The target was the Shiga toxin A subunit from Rouxiella aceris, possibly a single domain of it.

Target sequence (residues unprefixed): MKIMMILFLTGISFNSLAVKNSPCAVVGSADIDLMHAMRYDWGTNDDQDIIKSKTKITLIDNQPVSKLLAEQMAKKAIENLDYDDFEGMKNAFMEYNPRNLIVRYSFVNKEGKENILIGSSIVNDEECSVTFNGYITVKREF

Starting antibody Fv (heavy chain H: and light chain L:, each numbered sequentially): VH: QVQLVESGGGLVKPGGSLRLSCAASGFPVVLHAMTWIRQAPGQGLEWVSYIIYFTNQTYYADSVKGRFTISRDNAKNSLFLQMNSLRVEDTAVYYCARGPGVSDRNVWGQGTTVTVSS VL: DIQMTQSPSSLSASVGDRVTITCRASQSIYSLLNWYQQKPGKAPKLLIYAASNLASGVPSRFSGSGSGTDFTLTISSLQPEDFATYYCQQFYSYSSYTFGQGTRLEIK

Structure prediction before any mutation:
């Protein structure tokens, strides 16, 4: 029956997620992470001159965080924290449908100069900034 | 049950220092975004600071930057706010909170009162 | 920083009235906005998270709507316990989680 198939596709998990459709998974925090990187890794304040209306965003990839990736991230986090509950940390990286977002940003400043960066940010349905895995500088004019 | 309890408020002279504590129970503070918010007498809510341990990054309102430091102690499951070079305009009730986030798990403490006067 | 502008700053209303409070962001915050209720001498309480989601234990007469820059909190039929101050807060820019100035709701 076609009706029963439709109910299975629409009724279980996706209606909550589609209605909720976490702004973290759509928006991500990659622009904030990338602007933070331009400021603190490059030692400049030039991120303040970015014209938001000219920013171009391309979602390149959106992958679920695997158990192995969560373990890898938890191990790295434990090294930097005085917190010895590895299973708790691993579970925190696995909660709430975590996603690795790969996002390409084109930032344009007031002088018309362009930076293009690709970043990896971990988000989940409840947190738009779980962790930032790093970035690639594709083009830098400022 | 999830609970946040602030302490360490009191009367202090301008230029002095005070350390606020926020004891958490029912969850590990290291795994959540934690914030400080204040409310001056008769005034609105003002975000003060937050810490996200996954990125080990801290952020501060311009009004407190350079004077206040947010930190945590995982063994005590506690958040702290070190307040230096206090000013009369820092007089407020200080709240500790979990979140905000895309969830109903936002939790506030009861607040602790800081009074800065001569 | 993202500026959050609430209006009105204060409002007088009667029990049973429909009340609308607005919050405007200086740039798009998508739906990353919470609404809080605060009664005198108490900590704020979450009412609405992510623009439109009712928090657990909050009566259904409260609702939130909006996205982008313009947001609305609605109380469909005001009750005596709803006289309080209401705040919006954006959490899009985790470098500053700014609040609106507040809306004080008083008995007419």
């Amino acid at each position: 029956m076609k009706i029963m198939m439709i109910l299975f596709l629409t009724g279980i998990s996706f209606n909550s997620l589609a209605v909720k459709n976490s702004p973290c998974a759509v928006v991500g925090s990659a622009d904030i992470d990338l602007m933070h990187a331009m400021r603190y890794d490059w030692g400049t304040n030039d991120d303040q001159d970015i014209i938001k209306s000219k920013t171009k965003i391309t979602l390149i990839d959106n992958q679920p965080v695997s158990k192995l990736l969560a373990e890898q991230m938890a191990k790295k986090a434990i090294e930097n924290l005085d917190y010895d509950d590895f299973e708790g940390m691993k579970n925190a990286f696995m909660e709430y449908n975590p996603r690795n977002l790969i996002v390409r940003y084109s930032f344009v400043n007031k002088e018309g100069k362009e930076n293009i960066l690709i970043g990896s940010s971990i988000v989940n349905d409840e947190e738009c900034s779980v962790t930032f895995n790093g970035y690639i500088t594709v083009k830098r004019e400022f | 049950q999830v609970q946040l309890v602030e302490s360490g408020g009191g009367l202090v002279k301008p230029g002095g220092s005070l350390r606020l504590s926020c004891a958490a129970s029912g969850f590990p503070v290291v795994l959540h975004a934690m914030t400080w918010i204040r409310q001056a007498p008769g005034q609105g809510l003002e975000w003060v600071s937050y810490i996200i341990y996954f990125t080990n990054q801290t952020y501060y309102a311009d009004s407190v930057k350079g004077r206040f430091t947010i930190s945590r102690d995982n063994a005590k499951n506690s958040l702290f706010l070190q307040m230096n070079s206090l000013r009369v305009e820092d007089t407020a009730v200080y709240y500790c909170a979990r979140g905000p986030g895309v969830s109903d798990r936002n939790v506030w403490g009861q607040g602790t009162t800081v009074t800065v006067s001569s | 920083d993202i500026q959050m502008t609430q209006s009105p700053s204060s409002l007088s209303a009667s029990v049973g009235d429909r009340v609308t409070i607005t919050c405007r962001a200086s740039q798009s915050i998508y739906s990353l906005l919470n609404w809080y209720q605060q009664k005198p001498g108490k900590a704020p309480k979450l009412l609405i998270y992510a623009a439109s989601n009712l928090a657990s234990g909050v009566p259904s007469r409260f609702s939130g709507s909006g996205s982008g820059t313009d947001f609305t909190l609605t109380i469909s039929s005001l009750q005596p316990e709803d006289f309080a101050t209401y705040y919006c807060q954006q959490f899009y820019s985790y470098s500053s989680y700014t609040f609106g100035q507040g809306t004080r709701l008083e008995i007419k």

Every structure and binding effect here was computed, and none was measured.

## Variant 1

We begin with tyrosine in place of H:Pro28 in CDR-H1 and asparagine in place of H:Val102 in CDR-H3. The proline had rested on Tyr83, while the valine met Pro23 and Glu126.

Following these replacements, the target was predicted to be bound less well than by the parent sequence. The tyrosine only grazed Tyr83. The asparagine kept a backbone hydrogen bond to Glu126 but shifted toward Cys24 and Asp125, and H:Val30 lost Leu81. Poorer nonpolar packing may explain why the parent stayed.

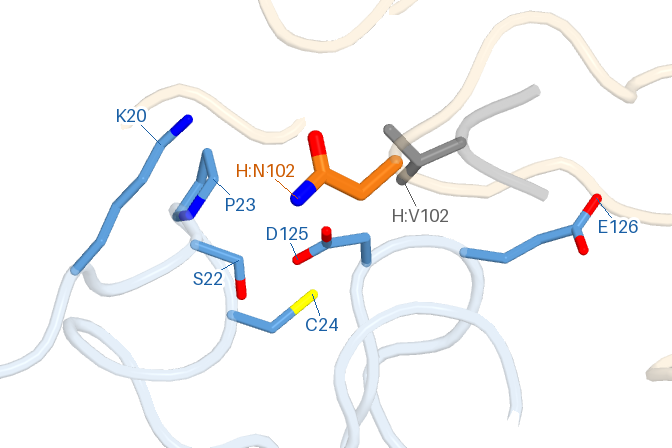
Asparagine in place of H:Val102 near Pro23, Cys24, Asp125 and Glu126, with the old side chain gray, the new one orange and the target blue. In every panel, a dashed line is a polar contact in that particular model; the text follows the consensus of the predictions, so the two can differ.

## Variant 2

Next came arginine in place of H:Ile52 in CDR-H2 and proline in place of H:Gly101 in CDR-H3. The old residues had just brushed Ser129 and Glu126, respectively.

Computed against the parent, the outcome was positive, and this became the parent sequence. The arginine formed a salt bridge with Asp33 and a hydrogen bond to the Ser129 backbone. Its reach and charge probably helped, although the proline, still scarcely in contact, may have stiffened its loop.

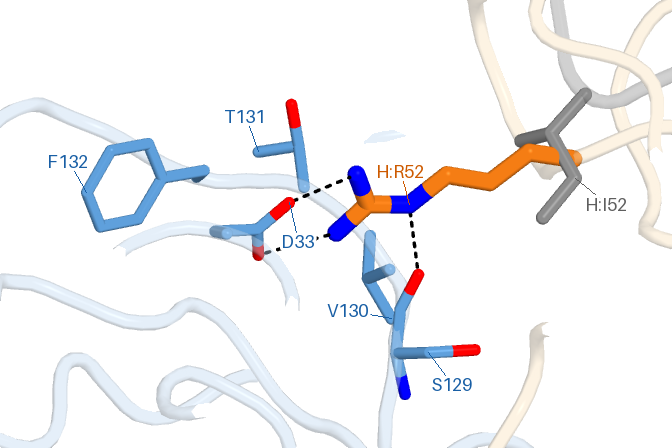
Arginine in place of H:Ile52, with Asp33, Ser129 and Thr131.

## Variant 3

This variant had tyrosine in place of H:Arg105 in CDR-H3 and phenylalanine in place of L:Tyr30 in CDR-L1. The arginine had lain against Tyr96 and paired with Glu126; L:Tyr30 had touched Val27.

For predicted binding, the pair was inconsequential, and the parent stayed. The new tyrosine kept both neighbors without the salt bridge, and the phenylalanine added Ile57. Either that bridge mattered little or the effects cancelled.

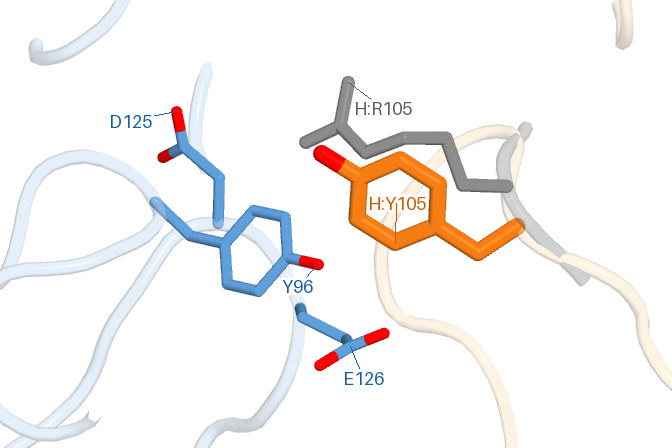
Tyrosine in place of H:Arg105, beside Tyr96 and Glu126.

## Variant 4

The only replacement was phenylalanine in place of L:Tyr94 in CDR-L3. The tyrosine had nestled against Ser29, Ile32 and Ser129 and hydrogen-bonded to Asp33.

This strengthened predicted binding and was carried forward. The ring kept its packing, while L:Tyr92 gained a backbone hydrogen bond with Ser29 and L:Tyr97 bonded to Ser129. With H:Arg52 already engaging Asp33, the hydroxyl was perhaps unnecessary and costly to bury.

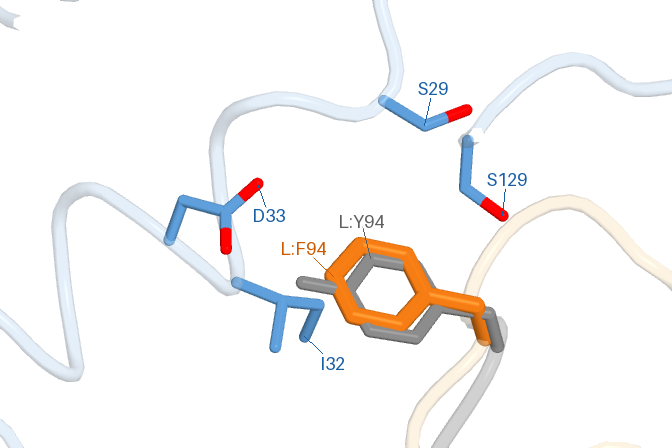
Phenylalanine in place of L:Tyr94, among Ser29, Ile32, Asp33 and Ser129.

## Variant 5

The heavy chain received histidine in place of H:Ala33 in CDR-H1, which skimmed Glu127, and isoleucine in place of H:Arg105, the partner of Tyr96 and Glu126. CDR-L1 received isoleucine in place of L:Tyr30, on Val27, and histidine in place of L:Leu32, on Pro23 and Cys128.

The modelled antibody then bound far less well, and the variant was dropped. Its pose shifted: H:His33 and L:Ile30 had no stable contacts, L:His32 merely grazed Ile32, and H:Ile105 kept only Glu126. Bulkier residues may have dislodged it, but no single cause was isolated.

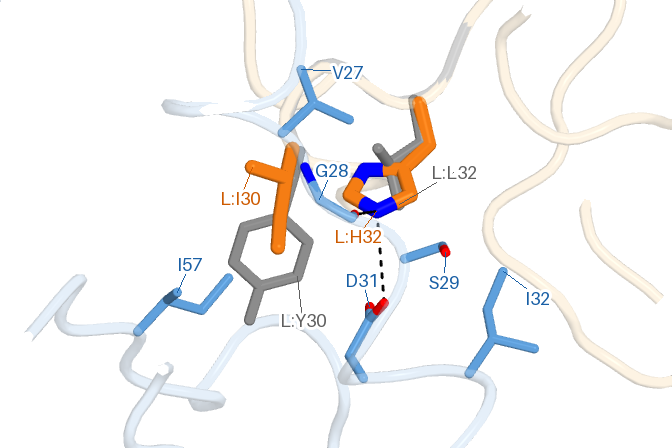
Histidine in place of L:Leu32 and isoleucine in place of L:Tyr30 near Val27 and Ile32, with the old binder laid onto the new pose.

## Variant 6

Here we had just phenylalanine in place of L:Leu32, the CDR-L1 residue against Pro23 and Cys128.

The computed outcome was strongly negative, so leucine stayed. The ring touched the same residues, but L:Tyr92 and L:Tyr97 lost their hydrogen bonds to Ser29 and Ser129. A rigid ring probably fitted poorly here and disturbed neighboring CDR-L3.

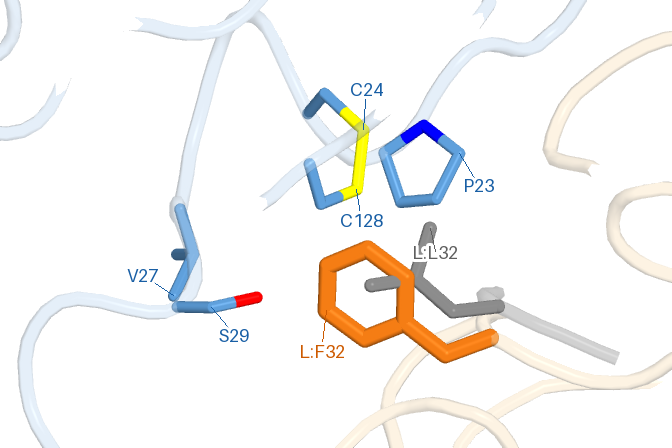
Phenylalanine in place of L:Leu32, beside Pro23 and Cys128.

## Variant 7

This variant put glutamate in place of L:Ser95, a CDR-L3 residue touching Ile32.

The replacement made little difference to predicted binding and was not kept. Glutamate retained Ile32 and hydrogen-bonded to His36, a gain perhaps offset by the cost of taking a carboxylate out of water.

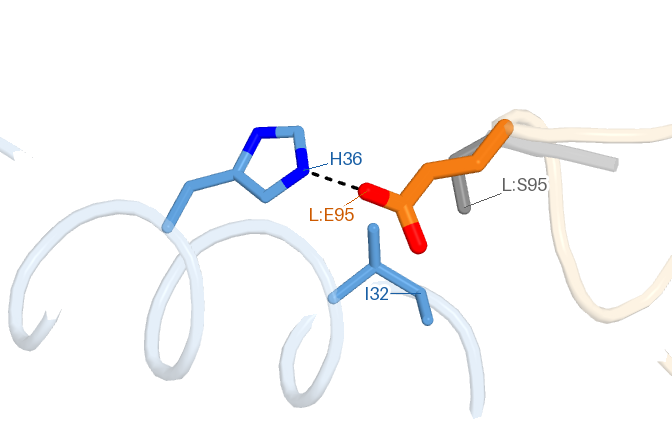
Glutamate in place of L:Ser95, with Ile32 and His36.

## Variant 8

Histidine in place of H:Asn56 in CDR-H2 came with leucine in place of L:Phe94. The asparagine had bonded to the Asn80 backbone, and the phenylalanine had covered Ser29, Ile32 and Ser129.

Together they greatly weakened predicted binding, and the parent stayed. Histidine kept the bond and added Leu81. Leucine kept the ring's neighbors, though L:Tyr92 lost its bond with Ser29. The site may prefer a flat ring, but these modest contact changes hardly explained so large a loss.

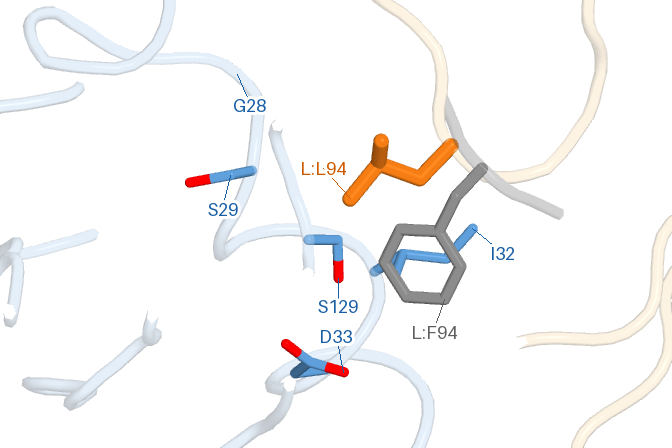
Leucine in place of L:Phe94, among Ser29, Ile32 and Ser129.

## Variant 9

We now had histidine in place of H:Leu31 in CDR-H1, on Met89 and Ala92, and proline in place of H:Tyr53 in CDR-H2, on Glu127 and Val130. With them came leucine in place of H:Val102, on Cys24, Asp125 and Glu126, and isoleucine in place of L:Tyr30, on Val27.

This variant was expected to bind better and became the parent. H:Leu102 traded Cys24 for Cys128, keeping the backbone bond to Glu126, and L:Ile30 added Pro23. The histidine kept only Ala92, and the proline made faint contact. Aliphatic packing around Pro23 and Cys128 may have helped, though the credit could not be divided.

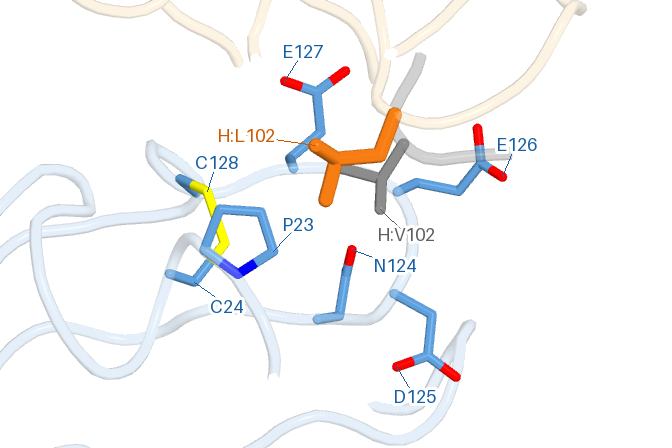
Leucine in place of H:Val102, with Cys24, Asp125, Glu126 and Cys128.

## Variant 10

CDR-H2 took glycine in place of H:Phe54, which lay on Met89, Ala92, Phe93 and Val130, and isoleucine in place of H:Thr55, which brushed Leu81. CDR-H3 took isoleucine in place of H:Leu102, on Asp125, Glu126 and Cys128, and lysine in place of H:Arg105, paired with Glu126.

Against the parent, the computed result was sharply negative, and nothing was kept. H:Ile102 broadened its contacts and lysine preserved the salt bridge, but glycine and H:Ile55 scarcely reached the target. Uncovering the hydrophobic patch beneath H:Phe54 was the likeliest cause, though it was not tested alone.

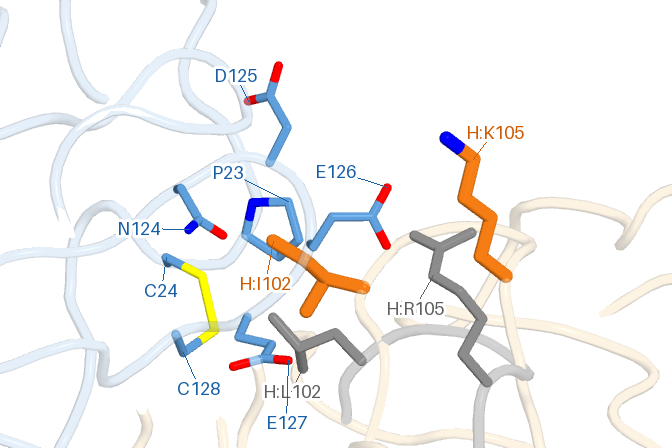
Isoleucine in place of H:Leu102 and lysine in place of H:Arg105, near Cys24, Glu126 and Cys128.

## Variant 11

CDR-H2 carried histidine in place of H:Tyr50, bonded to Ser129, and leucine in place of H:Arg52, which engaged Asp33, Ser129 and Thr131. The light chain carried leucine in place of L:Gln27 in CDR-L1, which skimmed Lys52, and tryptophan in place of L:Phe94, on Ser29, Ile32 and Ser129.

For modelled binding, the set was very harmful and was discarded. The antibody adopted a different pose, with both new heavy-chain residues out of steady contact, L:Leu27 barely engaged, and tryptophan against His36 and Tyr40. Losing the arginine while enlarging the ring plausibly undid the original fit.

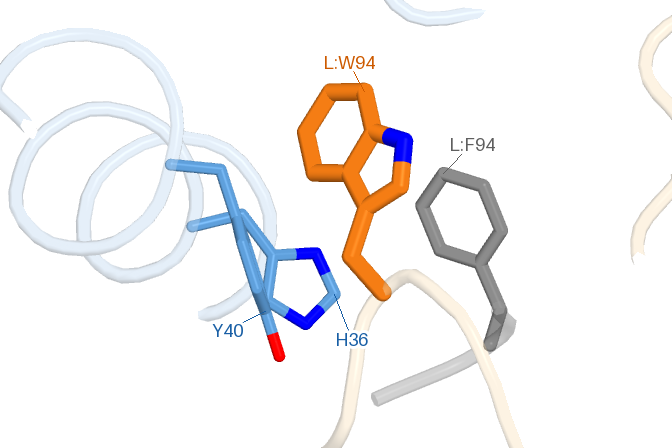
Tryptophan in place of L:Phe94 near His36 and Tyr40, with the old binder laid onto the new pose.

## Variant 12

In CDR-H1 we had threonine in place of H:Pro28, which by now only grazed Tyr83, and arginine in place of H:His32, which had no stable contact.

The pair strengthened predicted binding and was carried forward. Arginine formed a salt bridge with Glu95, threonine remained marginal, and H:His31 gained a hydrogen bond to Tyr83. The new charge pair probably contributed, although threonine may also have relaxed the loop.

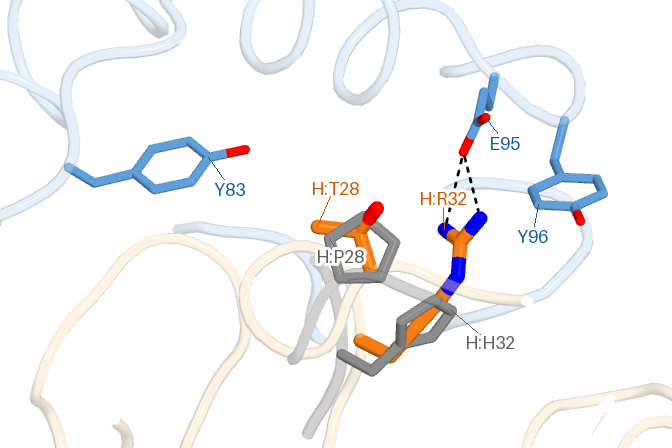
Arginine in place of H:His32 and threonine in place of H:Pro28, with Tyr83 and Glu95.

## Variant 13

This variant placed lysine in place of H:Pro101, which sat against Glu126.

Afterward the target was predicted to be bound about as well as before, so proline stayed. Lysine paired with Glu127, but H:Leu102 lost Cys128, suggesting that charge was gained at the expense of packing.

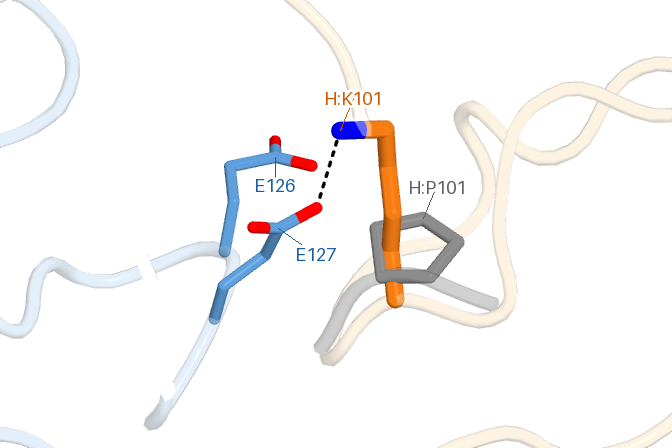
Lysine in place of H:Pro101, beside Glu126 and Glu127.

## Variant 14

Next was alanine in place of H:Tyr50, by now only lightly touching Ser129.

The computed outcome was flat, and the parent stayed. Alanine made no lasting contact; H:Gln57 and H:Tyr59 picked up His36, while L:Ile30 and L:Tyr92 lost Val27. The tyrosine appeared dispensable.

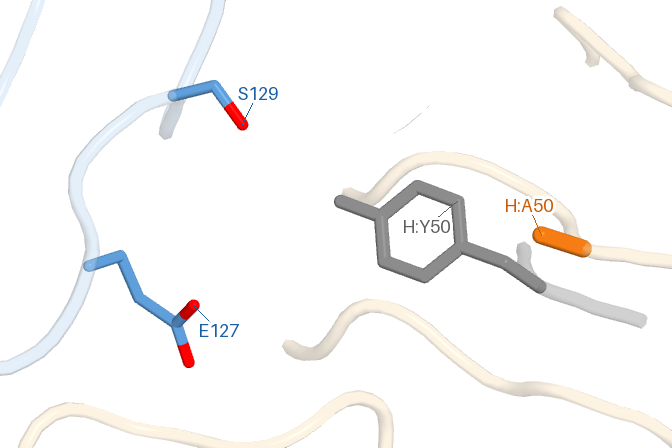
Alanine in place of H:Tyr50, near Glu127 and Ser129.

## Variant 15

Glycine in place of H:Ala33, which skimmed Glu127, accompanied phenylalanine in place of L:Tyr92, a CDR-L3 residue on Val27.

These were inconsequential for predicted binding and were not retained. The glycine backbone bonded to Glu127 and phenylalanine added Gly28, but H:Pro101 lost Glu126. Small gains and losses presumably balanced.

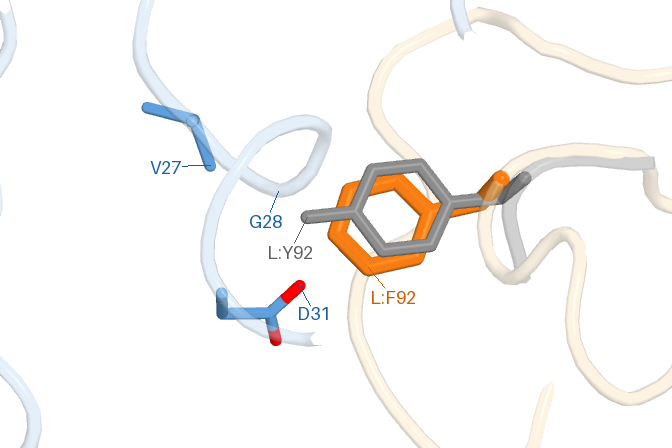
Phenylalanine in place of L:Tyr92, with Val27 and Gly28.

## Variant 16

The heavy chain had aspartate in place of H:Ala33, near Glu127, and arginine in place of H:Phe54, on its hydrophobic patch. CDR-L3 had threonine in place of L:Ser93 and histidine in place of L:Tyr97, residues that had brushed Ile32 and Ser129, respectively.

The combination weakened predicted binding, and the parent stayed. Aspartate bonded to Ser129 but sat close to the like-charged Glu127. Arginine paired with Glu127 yet gave up Ala92 and Val130. Threonine settled on Ile32, and histidine made no steady contact. Repulsion and lost packing probably outweighed the gains.

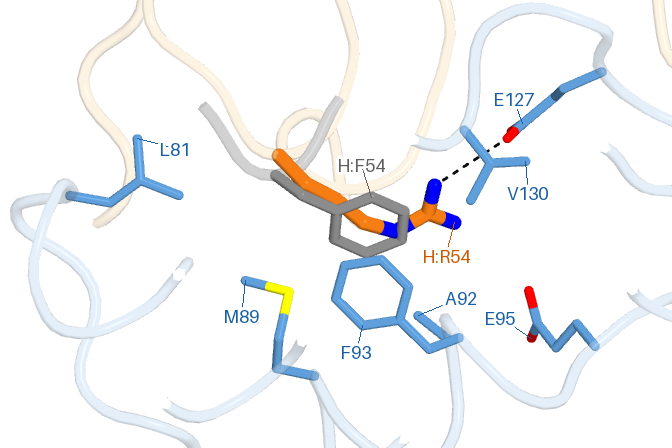
Arginine in place of H:Phe54, with Met89, Ala92, Phe93, Glu127 and Val130.

## The resulting design

The best design was variant 12, which also carried the replacements of variants 2, 4 and 9. It had a confidently modelled interface and was predicted to bind far better than the start.

Its sequence: VH: QVQLVESGGGLVKPGGSLRLSCAASGFTVVHRAMTWIRQAPGQGLEWVSYIRPFTNQTYYADSVKGRFTISRDNAKNSLFLQMNSLRVEDTAVYYCARGPPLSDRNVWGQGTTVTVSS VL: DIQMTQSPSSLSASVGDRVTITCRASQSIISLLNWYQQKPGKAPKLLIYAASNLASGVPSRFSGSGSGTDFTLTISSLQPEDFATYYCQQFYSFSSYTFGQGTRLEIK

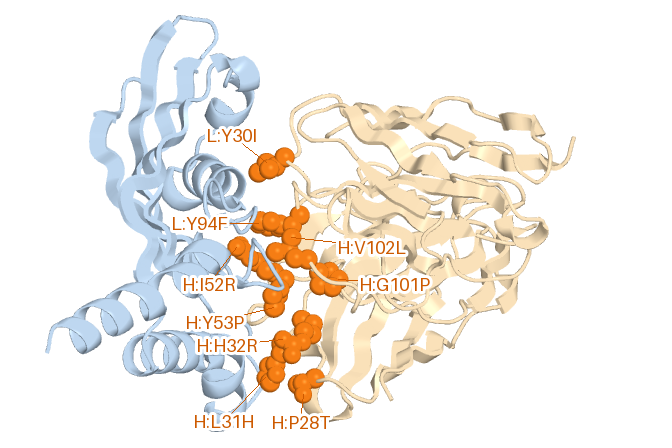
The whole final complex, with the target pale blue, the binder pale orange and side chains that differ from the start as orange spheres.

So what did this target want? The predictions favored an aromatic H:Phe54 over Met89, Ala92, Phe93 and Val130, and phenylalanine over tyrosine at L:94, against Ser29, Ile32 and Ser129. Around Pro23 and Cys128 they favored leucines at L:32 and H:102, the latter with its backbone bonded to Glu126. They also favored arginines at H:52 and H:32, facing Asp33 and Glu95. Most of these preferences were inferred from combined replacements; only those at L:94 and L:32 were tested singly.

Extra polar contacts from H:101 or L:95 brought no predicted gain. The predictions argued most clearly against a ring at L:32, and more tentatively against removing the ring at H:54, losing H:Arg52, putting leucine or tryptophan at L:94, or setting an acid beside Glu127.